# Mutating a nanobody against a bacterial cofactor biosynthesis protein

The target is a bacterial protein containing a dinitrogenase iron-molybdenum cofactor biosynthesis domain, and the sequence used may cover only one domain of it.

Target sequence: MKIGLLCDALGYKLMGAENAGHVKIYTIEDGALHEEEVKRIGDTGKLDVLIGKTMSESVVNSVDADIYLLSGADWVIKALEGYVMGTENMKKYRR

The binder is a 121-residue nanobody (VHH).

Starting design: DVQLQESGGGSVQAGGSLTLSCTASGLTNNGYYMGWYRQAPGKERELIATIFPSGFLLYKDSVQGRFIITRDNTGDNTKSTVTLQMNRLKPEDTAVYYCNTLDSFTDEQTWGQGTRVTVSS

Predicted complex (target, then binder):
Amino acid sequence: MKIGLLCDALGYKLMGAENAGHVKIYTIEDGALHEEEVKRIGDTGKLDVLIGKTMSESVVNSVDADIYLLSGADWVIKALEGYVMGTENMKKYRR
Amino acid sequence: DVQLQESGGGSVQAGGSLTLSCTASGLTNNGYYMGWYRQAPGKERELIATIFPSGFLLYKDSVQGRFIITRDNTGDNTKSTVTLQMNRLKPEDTAVYYCNTLDSFTDEQTWGQGTRVTVSS
Repeated sequence: MKIGLLCDALGYKLMGAENAGHVKIYTIEDGALHEEEVKRIGDTGKLDVLIGKTMSESVVNSVDADIYLLSGADWVIKALEGYVMGTENMKKYRR
Repeated sequence: DVQLQESGGGSVQAGGSLTLSCTASGLTNNGYYMGWYRQAPGKERELIATIFPSGFLLYKDSVQGRFIITRDNTGDNTKSTVTLQMNRLKPEDTAVYYCNTLDSFTDEQTWGQGTRVTVSS
């Protein structure tokens, strides 16, 4: 499973689509972190999930992924825990 | 403010073991992410192991089964010691290892100064 999070260039801060230039990508397989990478928006390849503070039409249209909004977290690792554990403060983006 | 004291590290031959320790003081709650990252020469800093505030453990797959992260908090939650037991060490484990804390309530992040681990064949 590939989980993408809109982020700053270093891949630590969770961002909204209007401010993010990059996506932090965690590849989780069998409950373990297989790979982590930071890529520019548009260079991510296929994602299963995309998470950001906000979204834009251009970002939504650039991916075929389940999209979630999380405005209460400033860090990608916090958003990752929120998705993995199923926190209720994540809102699914409806297209 | 959170202060981190790292210890452990050093040089070992392949197949050996080391224990890294990180004691965080000045904690104000029980909602900290705590874990270990490493950076090898010429590479990006990567997550090795973390303990989420929920207690969930996440390992990088290349260290899973060889590395064990544990956390021990004081009863009043003002200090926490995170230990990384590194077994069956390989030359590719050579890096500077950094302890990291992130307060899930205030979003304050603190990094350790780094602990060098060298594994020779």

Residues are numbered sequentially along each chain, not by an antibody scheme. The site on the target comprises a helical face (I77, K78, L80, E81, V84, M85), strand residues (I28, A32, L33, H34, E36) and loop residues (Y12, D74, W75).

All structures and binding outcomes here are computed, and none has been measured. Each step mutates the best binder so far, called the parent, and is compared with it.

## Step 1: Y33F/Y59D

Y33F/Y59D seems, in the prediction, to help binding. In CDR1, F33 still lies against target I77, K78 and E81 but lacks the hydroxyl that bonded to E81. Binder S54 also loses its hydrogen bonds to that glutamate. In CDR2, D59 keeps the tyrosine's main-chain hydrogen bond with target L33. These contacts do not explain the gain, and this step cannot divide it between the mutations. Both are carried forward.

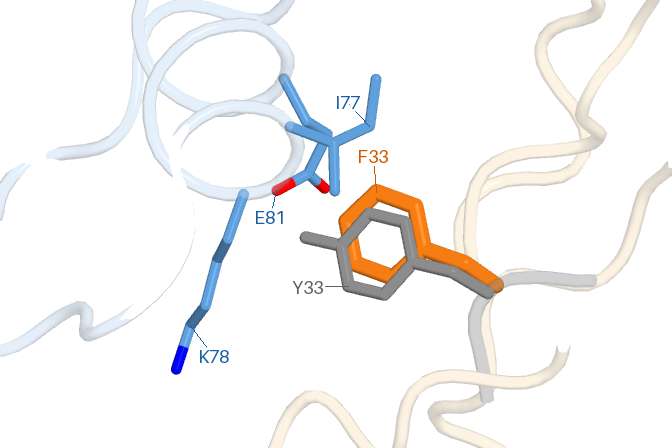
Y33F beside target I77, K78 and E81, with the old side chain in gray, the new one in orange and target residues in blue. Here and below, any dashes link polar atoms that lie close in one sampled model; some don't hold up in repeat predictions, and the text doesn't count them.

## Step 2: F33Y

For the reversion F33Y, the predicted outcome is a loss of affinity. Tyrosine regains the hydrogen bond to target E81 but loses contact with target I77. With D59 unchanged, this isolates a preference for phenylalanine, perhaps because nonpolar contact with I77 is worth more here than the polar bond. F33 stays.

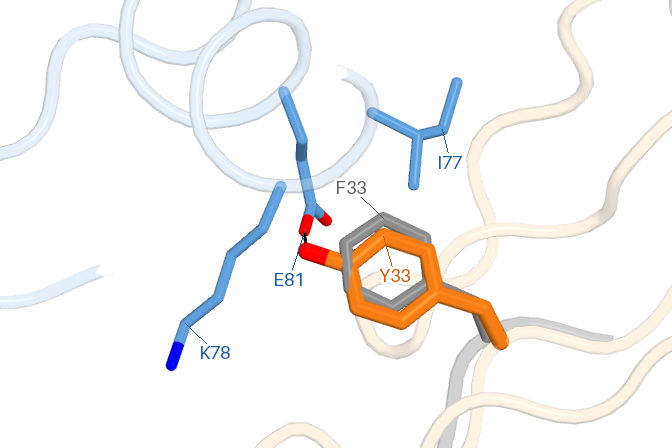
F33Y with target I77, K78 and E81.

## Step 3: P53S

Relative to the parent, P53S makes the modelled interaction stronger. In CDR2, the proline only grazes target E81, and the serine has no lasting target contact. The change appears in CDR1, where binder Y32 takes over from F33 against target K78 and E81 and hydrogen-bonds to E81. Removing the rigid proline may let the neighboring loops settle differently. S53 joins the parent.

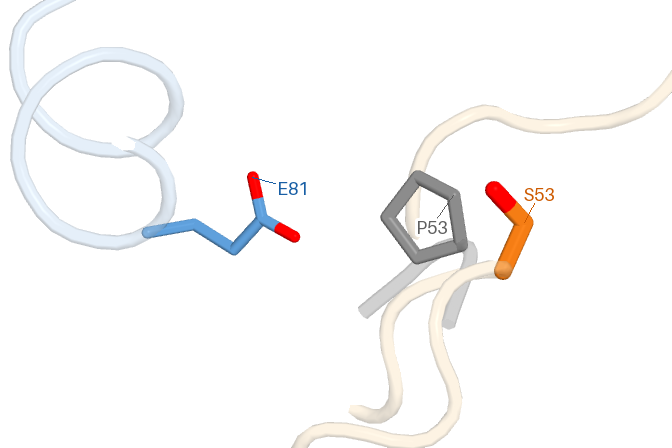
P53S near target E81.

## Step 4: F33W/Q109Y

Swapped into the parent, F33W/Q109Y severely impairs predicted binding. W33 keeps the contact with target I77, while Y109 in CDR3 extends beyond target W75 to reach Y12 and I77. The larger rings may crowd the interface, but neither can be blamed individually. The pair is discarded.

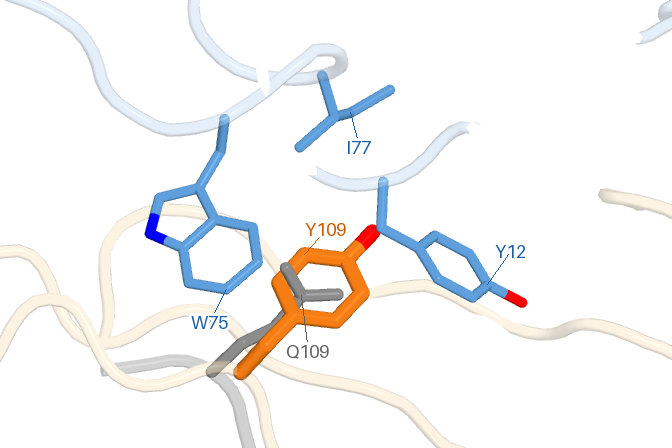
Q109Y with target Y12, W75 and I77.

## Step 5: D107T

The D107T substitution sharply reduces computed affinity. In CDR3, D107 forms a salt bridge with target K78 while sitting near the like-charged target D74. Threonine keeps the backbone hydrogen bond to target W75 but removes both charge interactions. The salt bridge appears to outweigh any repulsion, and D107 is retained.

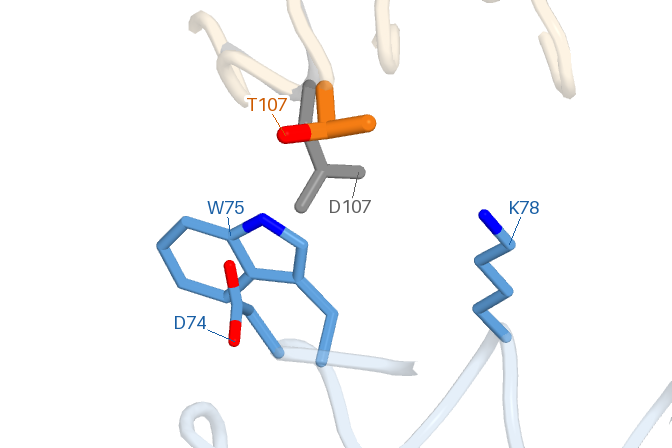
D107T with target D74, W75 and K78.

## Step 6: Q109L

Q109L appears to help modelled binding. Both side chains rest against target W75, but leucine offers the indole ring hydrocarbon in place of a polar amide, which probably suits it better. Binder T50 also gains contact with target I77, and binder D61 with target L33. L109 is carried forward.

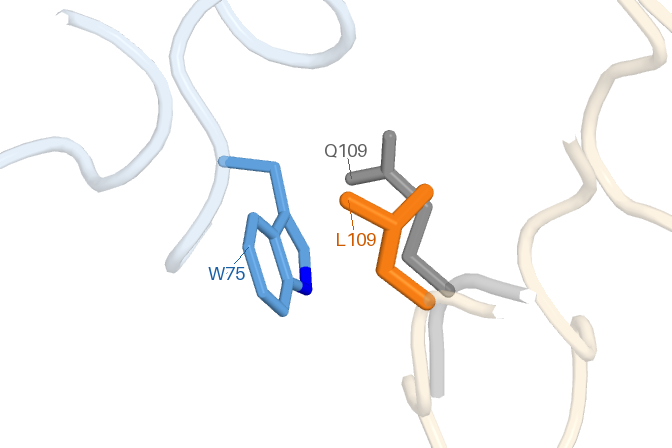
Q109L against target W75.

## Step 7: Y32H

For Y32H, the prediction is essentially no change in affinity. Histidine preserves the contact with target K78 and the hydrogen bond to target E81, though it no longer lies against E81. A smaller ring that can donate a hydrogen bond seems sufficient. The parent keeps Y32.

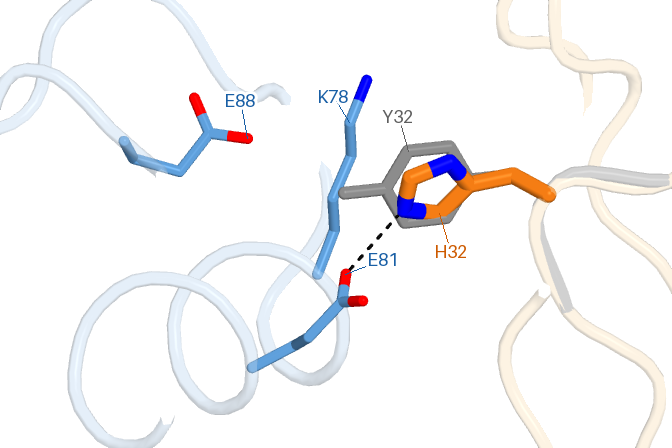
Y32H with target K78, E81 and E88.

## Step 8: T50S

Relative to the parent, T50S leaves the predicted interaction about as strong. Removing the methyl group from this CDR2 residue reduces its contact with target I77 to a glancing one, so that contact probably contributes little. T50 stays.

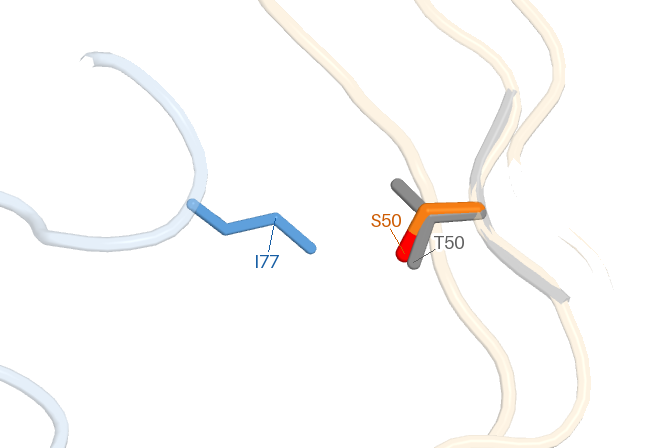
T50S beside target I77.

## Step 9: Y32Q/F56N

Introduced together, Y32Q/F56N impairs computed binding. Q32 no longer holds target K78 or E81. In CDR2, F56 spans target E81, V84 and M85, whereas N56 reaches only M85. Both mutations replace a broad ring with an amide that covers less of the helix, and either could account for the loss. Neither is kept.

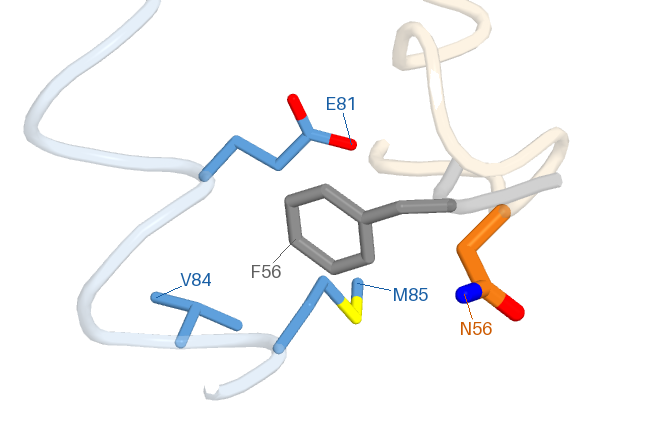
F56N with target E81, V84 and M85.

## Step 10: L109E

The L109E substitution greatly reduces predicted affinity. Glutamate still touches target W75, and new hydrogen bonds elsewhere, including one from binder D107 to W75, do not compensate. The likely cost is a charge placed against an aromatic surface, in a region already holding binder D107 and target D74. L109 remains.

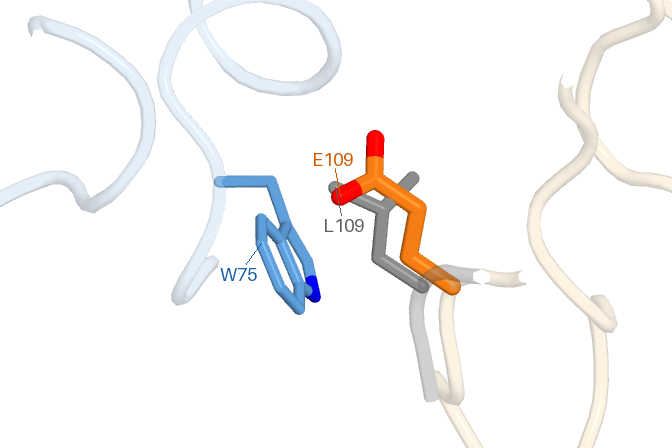
L109E against target W75.

## Step 11: D59Y/L109E

D59Y/L109E seems to hurt modelled binding badly. Y59 keeps the main-chain bond with target L33, and E109 again meets target W75, while binder Y32 loses its hold on target E81. L109E alone already produces a large loss, so this says little about position 59. The parent is unchanged.

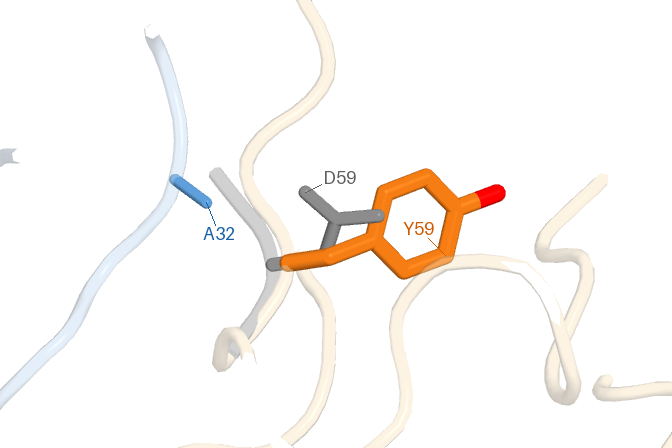
D59Y near target A32.

## Step 12: L58F/D59Y

For L58F/D59Y, the predicted outcome is lower affinity. In CDR2, F58 reaches target I28 and L80 in addition to L33, and Y59 retains its main-chain bond. However, binder T50 and F52 both lose contact with target I77. The bulkier ring may shift CDR2 away from the helix, although its effect is not separated from that of D59Y. Both are dropped.

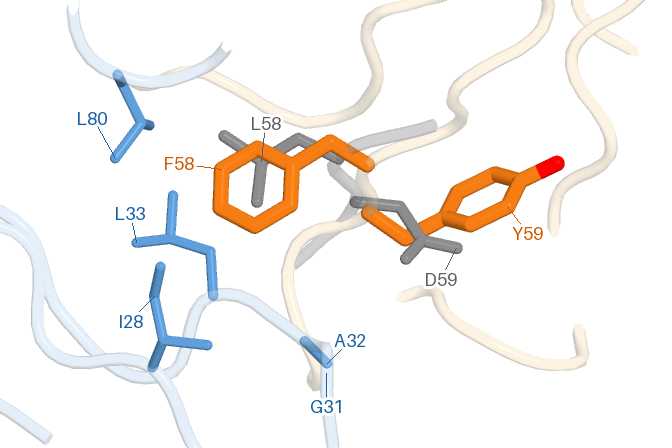
L58F/D59Y with target I28, G31, A32, L33 and L80.

## Step 13: L109V

Compared with the parent, L109V makes the computed interaction neither stronger nor weaker. Valine maintains the contact with target W75, suggesting that aliphatic character matters more here than exact length. The parent keeps L109.

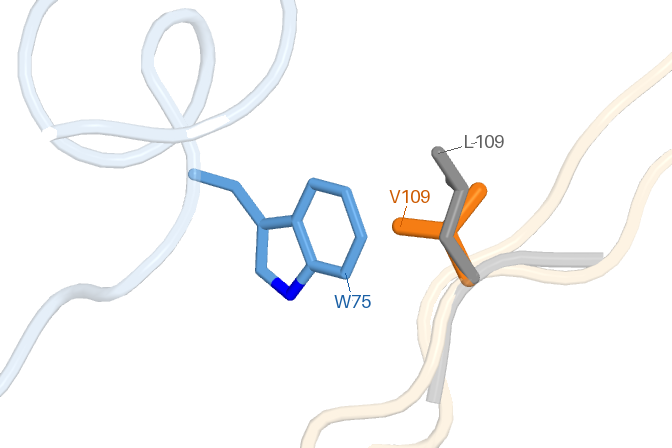
L109V against target W75.

## Step 14: L58V

Placed in the parent, L58V does not appreciably alter predicted binding. Leucine sits against target L33, whereas the shorter valine only brushes target L33 and L80. Close contact appears dispensable when the side chain stays nonpolar. L58 is retained.

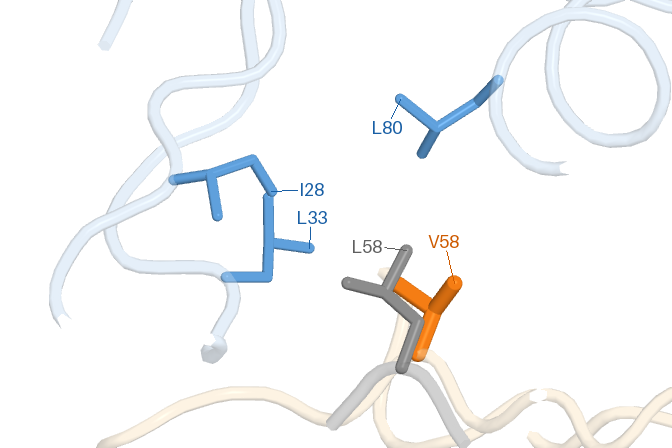
L58V with target I28, L33 and L80.

## Step 15: D59E

The D59E substitution is roughly neutral for modelled affinity. Like aspartate and tyrosine, glutamate makes the main-chain hydrogen bond with target L33, which does not depend on side-chain length. D59 stays.

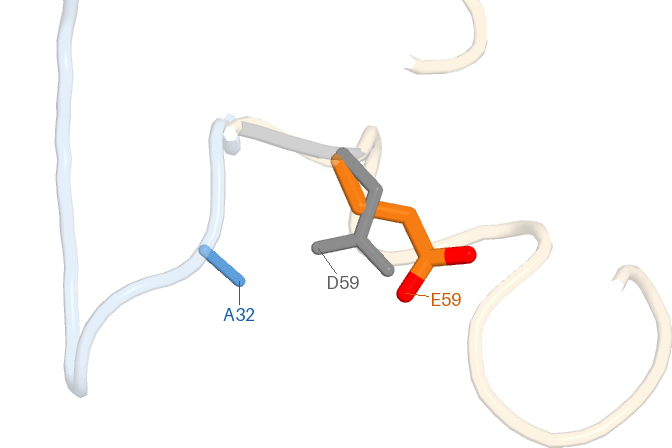
D59E near target A32.

## Step 16: L58D

L58D is predicted to hurt binding severely. The variant yields no reliable bound arrangement, so its contacts cannot be described. In the parent's geometry, the carboxylate would face the nonpolar patch around target L33, where shedding its water would probably be costly. The mutation is discarded.

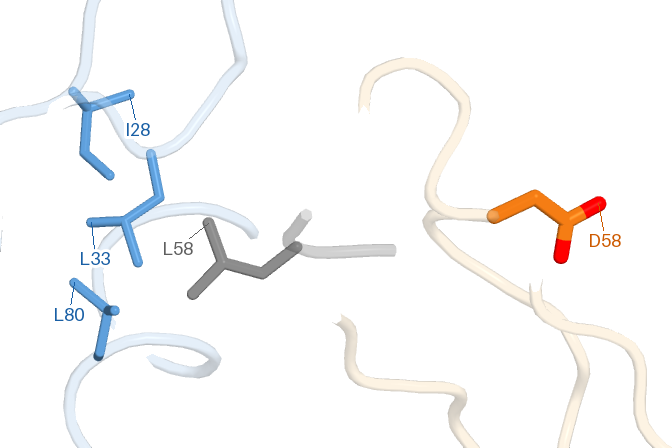
L58D laid onto the parent's pose, with target I28, L33 and L80.

## Step 17: L102Q

For L102Q, the computed outcome is a large loss of affinity. This CDR3 residue still touches target W75, but binder T50 loses contact with target I77, and binder D61 loses its side-on contact with target L33. As at position 109, the tryptophan appears to prefer leucine to a polar amide. L102 is kept.

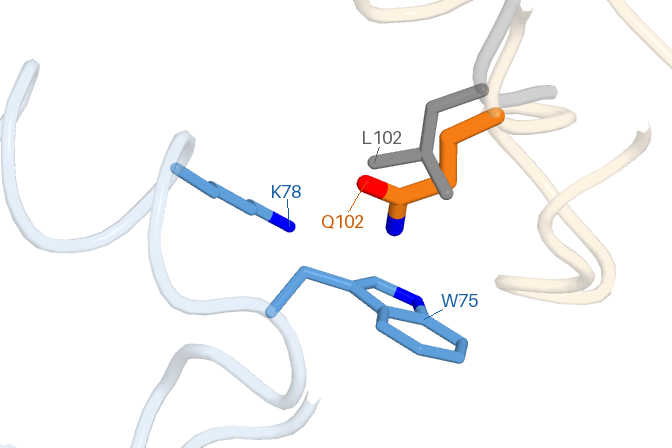
L102Q with target W75 and K78.

## The resulting design

The best design arises at step 6 and carries Y33F/P53S/Y59D/Q109L. Its predicted binding is far better than that of the starting design, and its interface is modelled with confidence.

Final design: DVQLQESGGGSVQAGGSLTLSCTASGLTNNGYFMGWYRQAPGKERELIATIFSSGFLLDKDSVQGRFIITRDNTGDNTKSTVTLQMNRLKPEDTAVYYCNTLDSFTDELTWGQGTRVTVSS

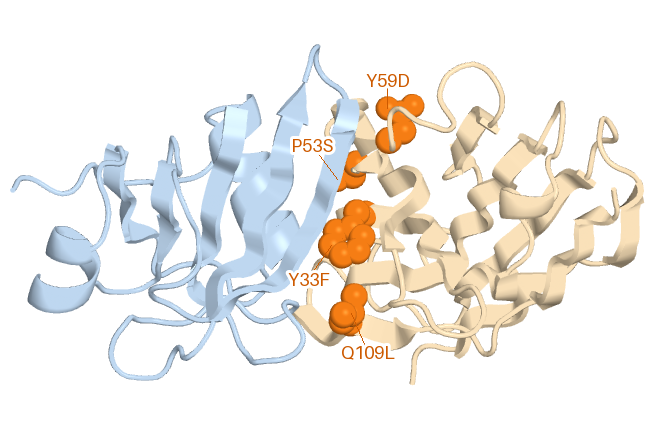
The final complex, with the target in pale blue, the binder in pale orange and side chains that differ from the start as orange spheres.

## What the predictions favor for this target

Around target W75, the predictions favor aliphatic binder residues: leucine at 102, and leucine or valine at 109. They also favor aspartate at binder position 107, paired with target K78.

Along the target helix, they favor binder F33 against I77 and a hydrogen-bonding ring, tyrosine or histidine, at binder position 32 beside K78 and E81. Serine is preferred to proline at 53, apparently indirectly. Binder F52 and F56 cover more of the helix, though neither is tested alone, and position 50 accepts threonine or serine.

At the target strand, binder positions 59 and 61 make main-chain bonds with L33, and 59 accepts either acidic residue. Binder position 58 favors a modest nonpolar side chain, leucine or valine.

The predictions argue against a carboxylate at binder position 58 or 109, glutamine at 102 or 109, and loss of the charge at 107. Larger rings at 33, 58 and 109 and amides at 32 and 56 also fare poorly, but that evidence comes only from paired mutations.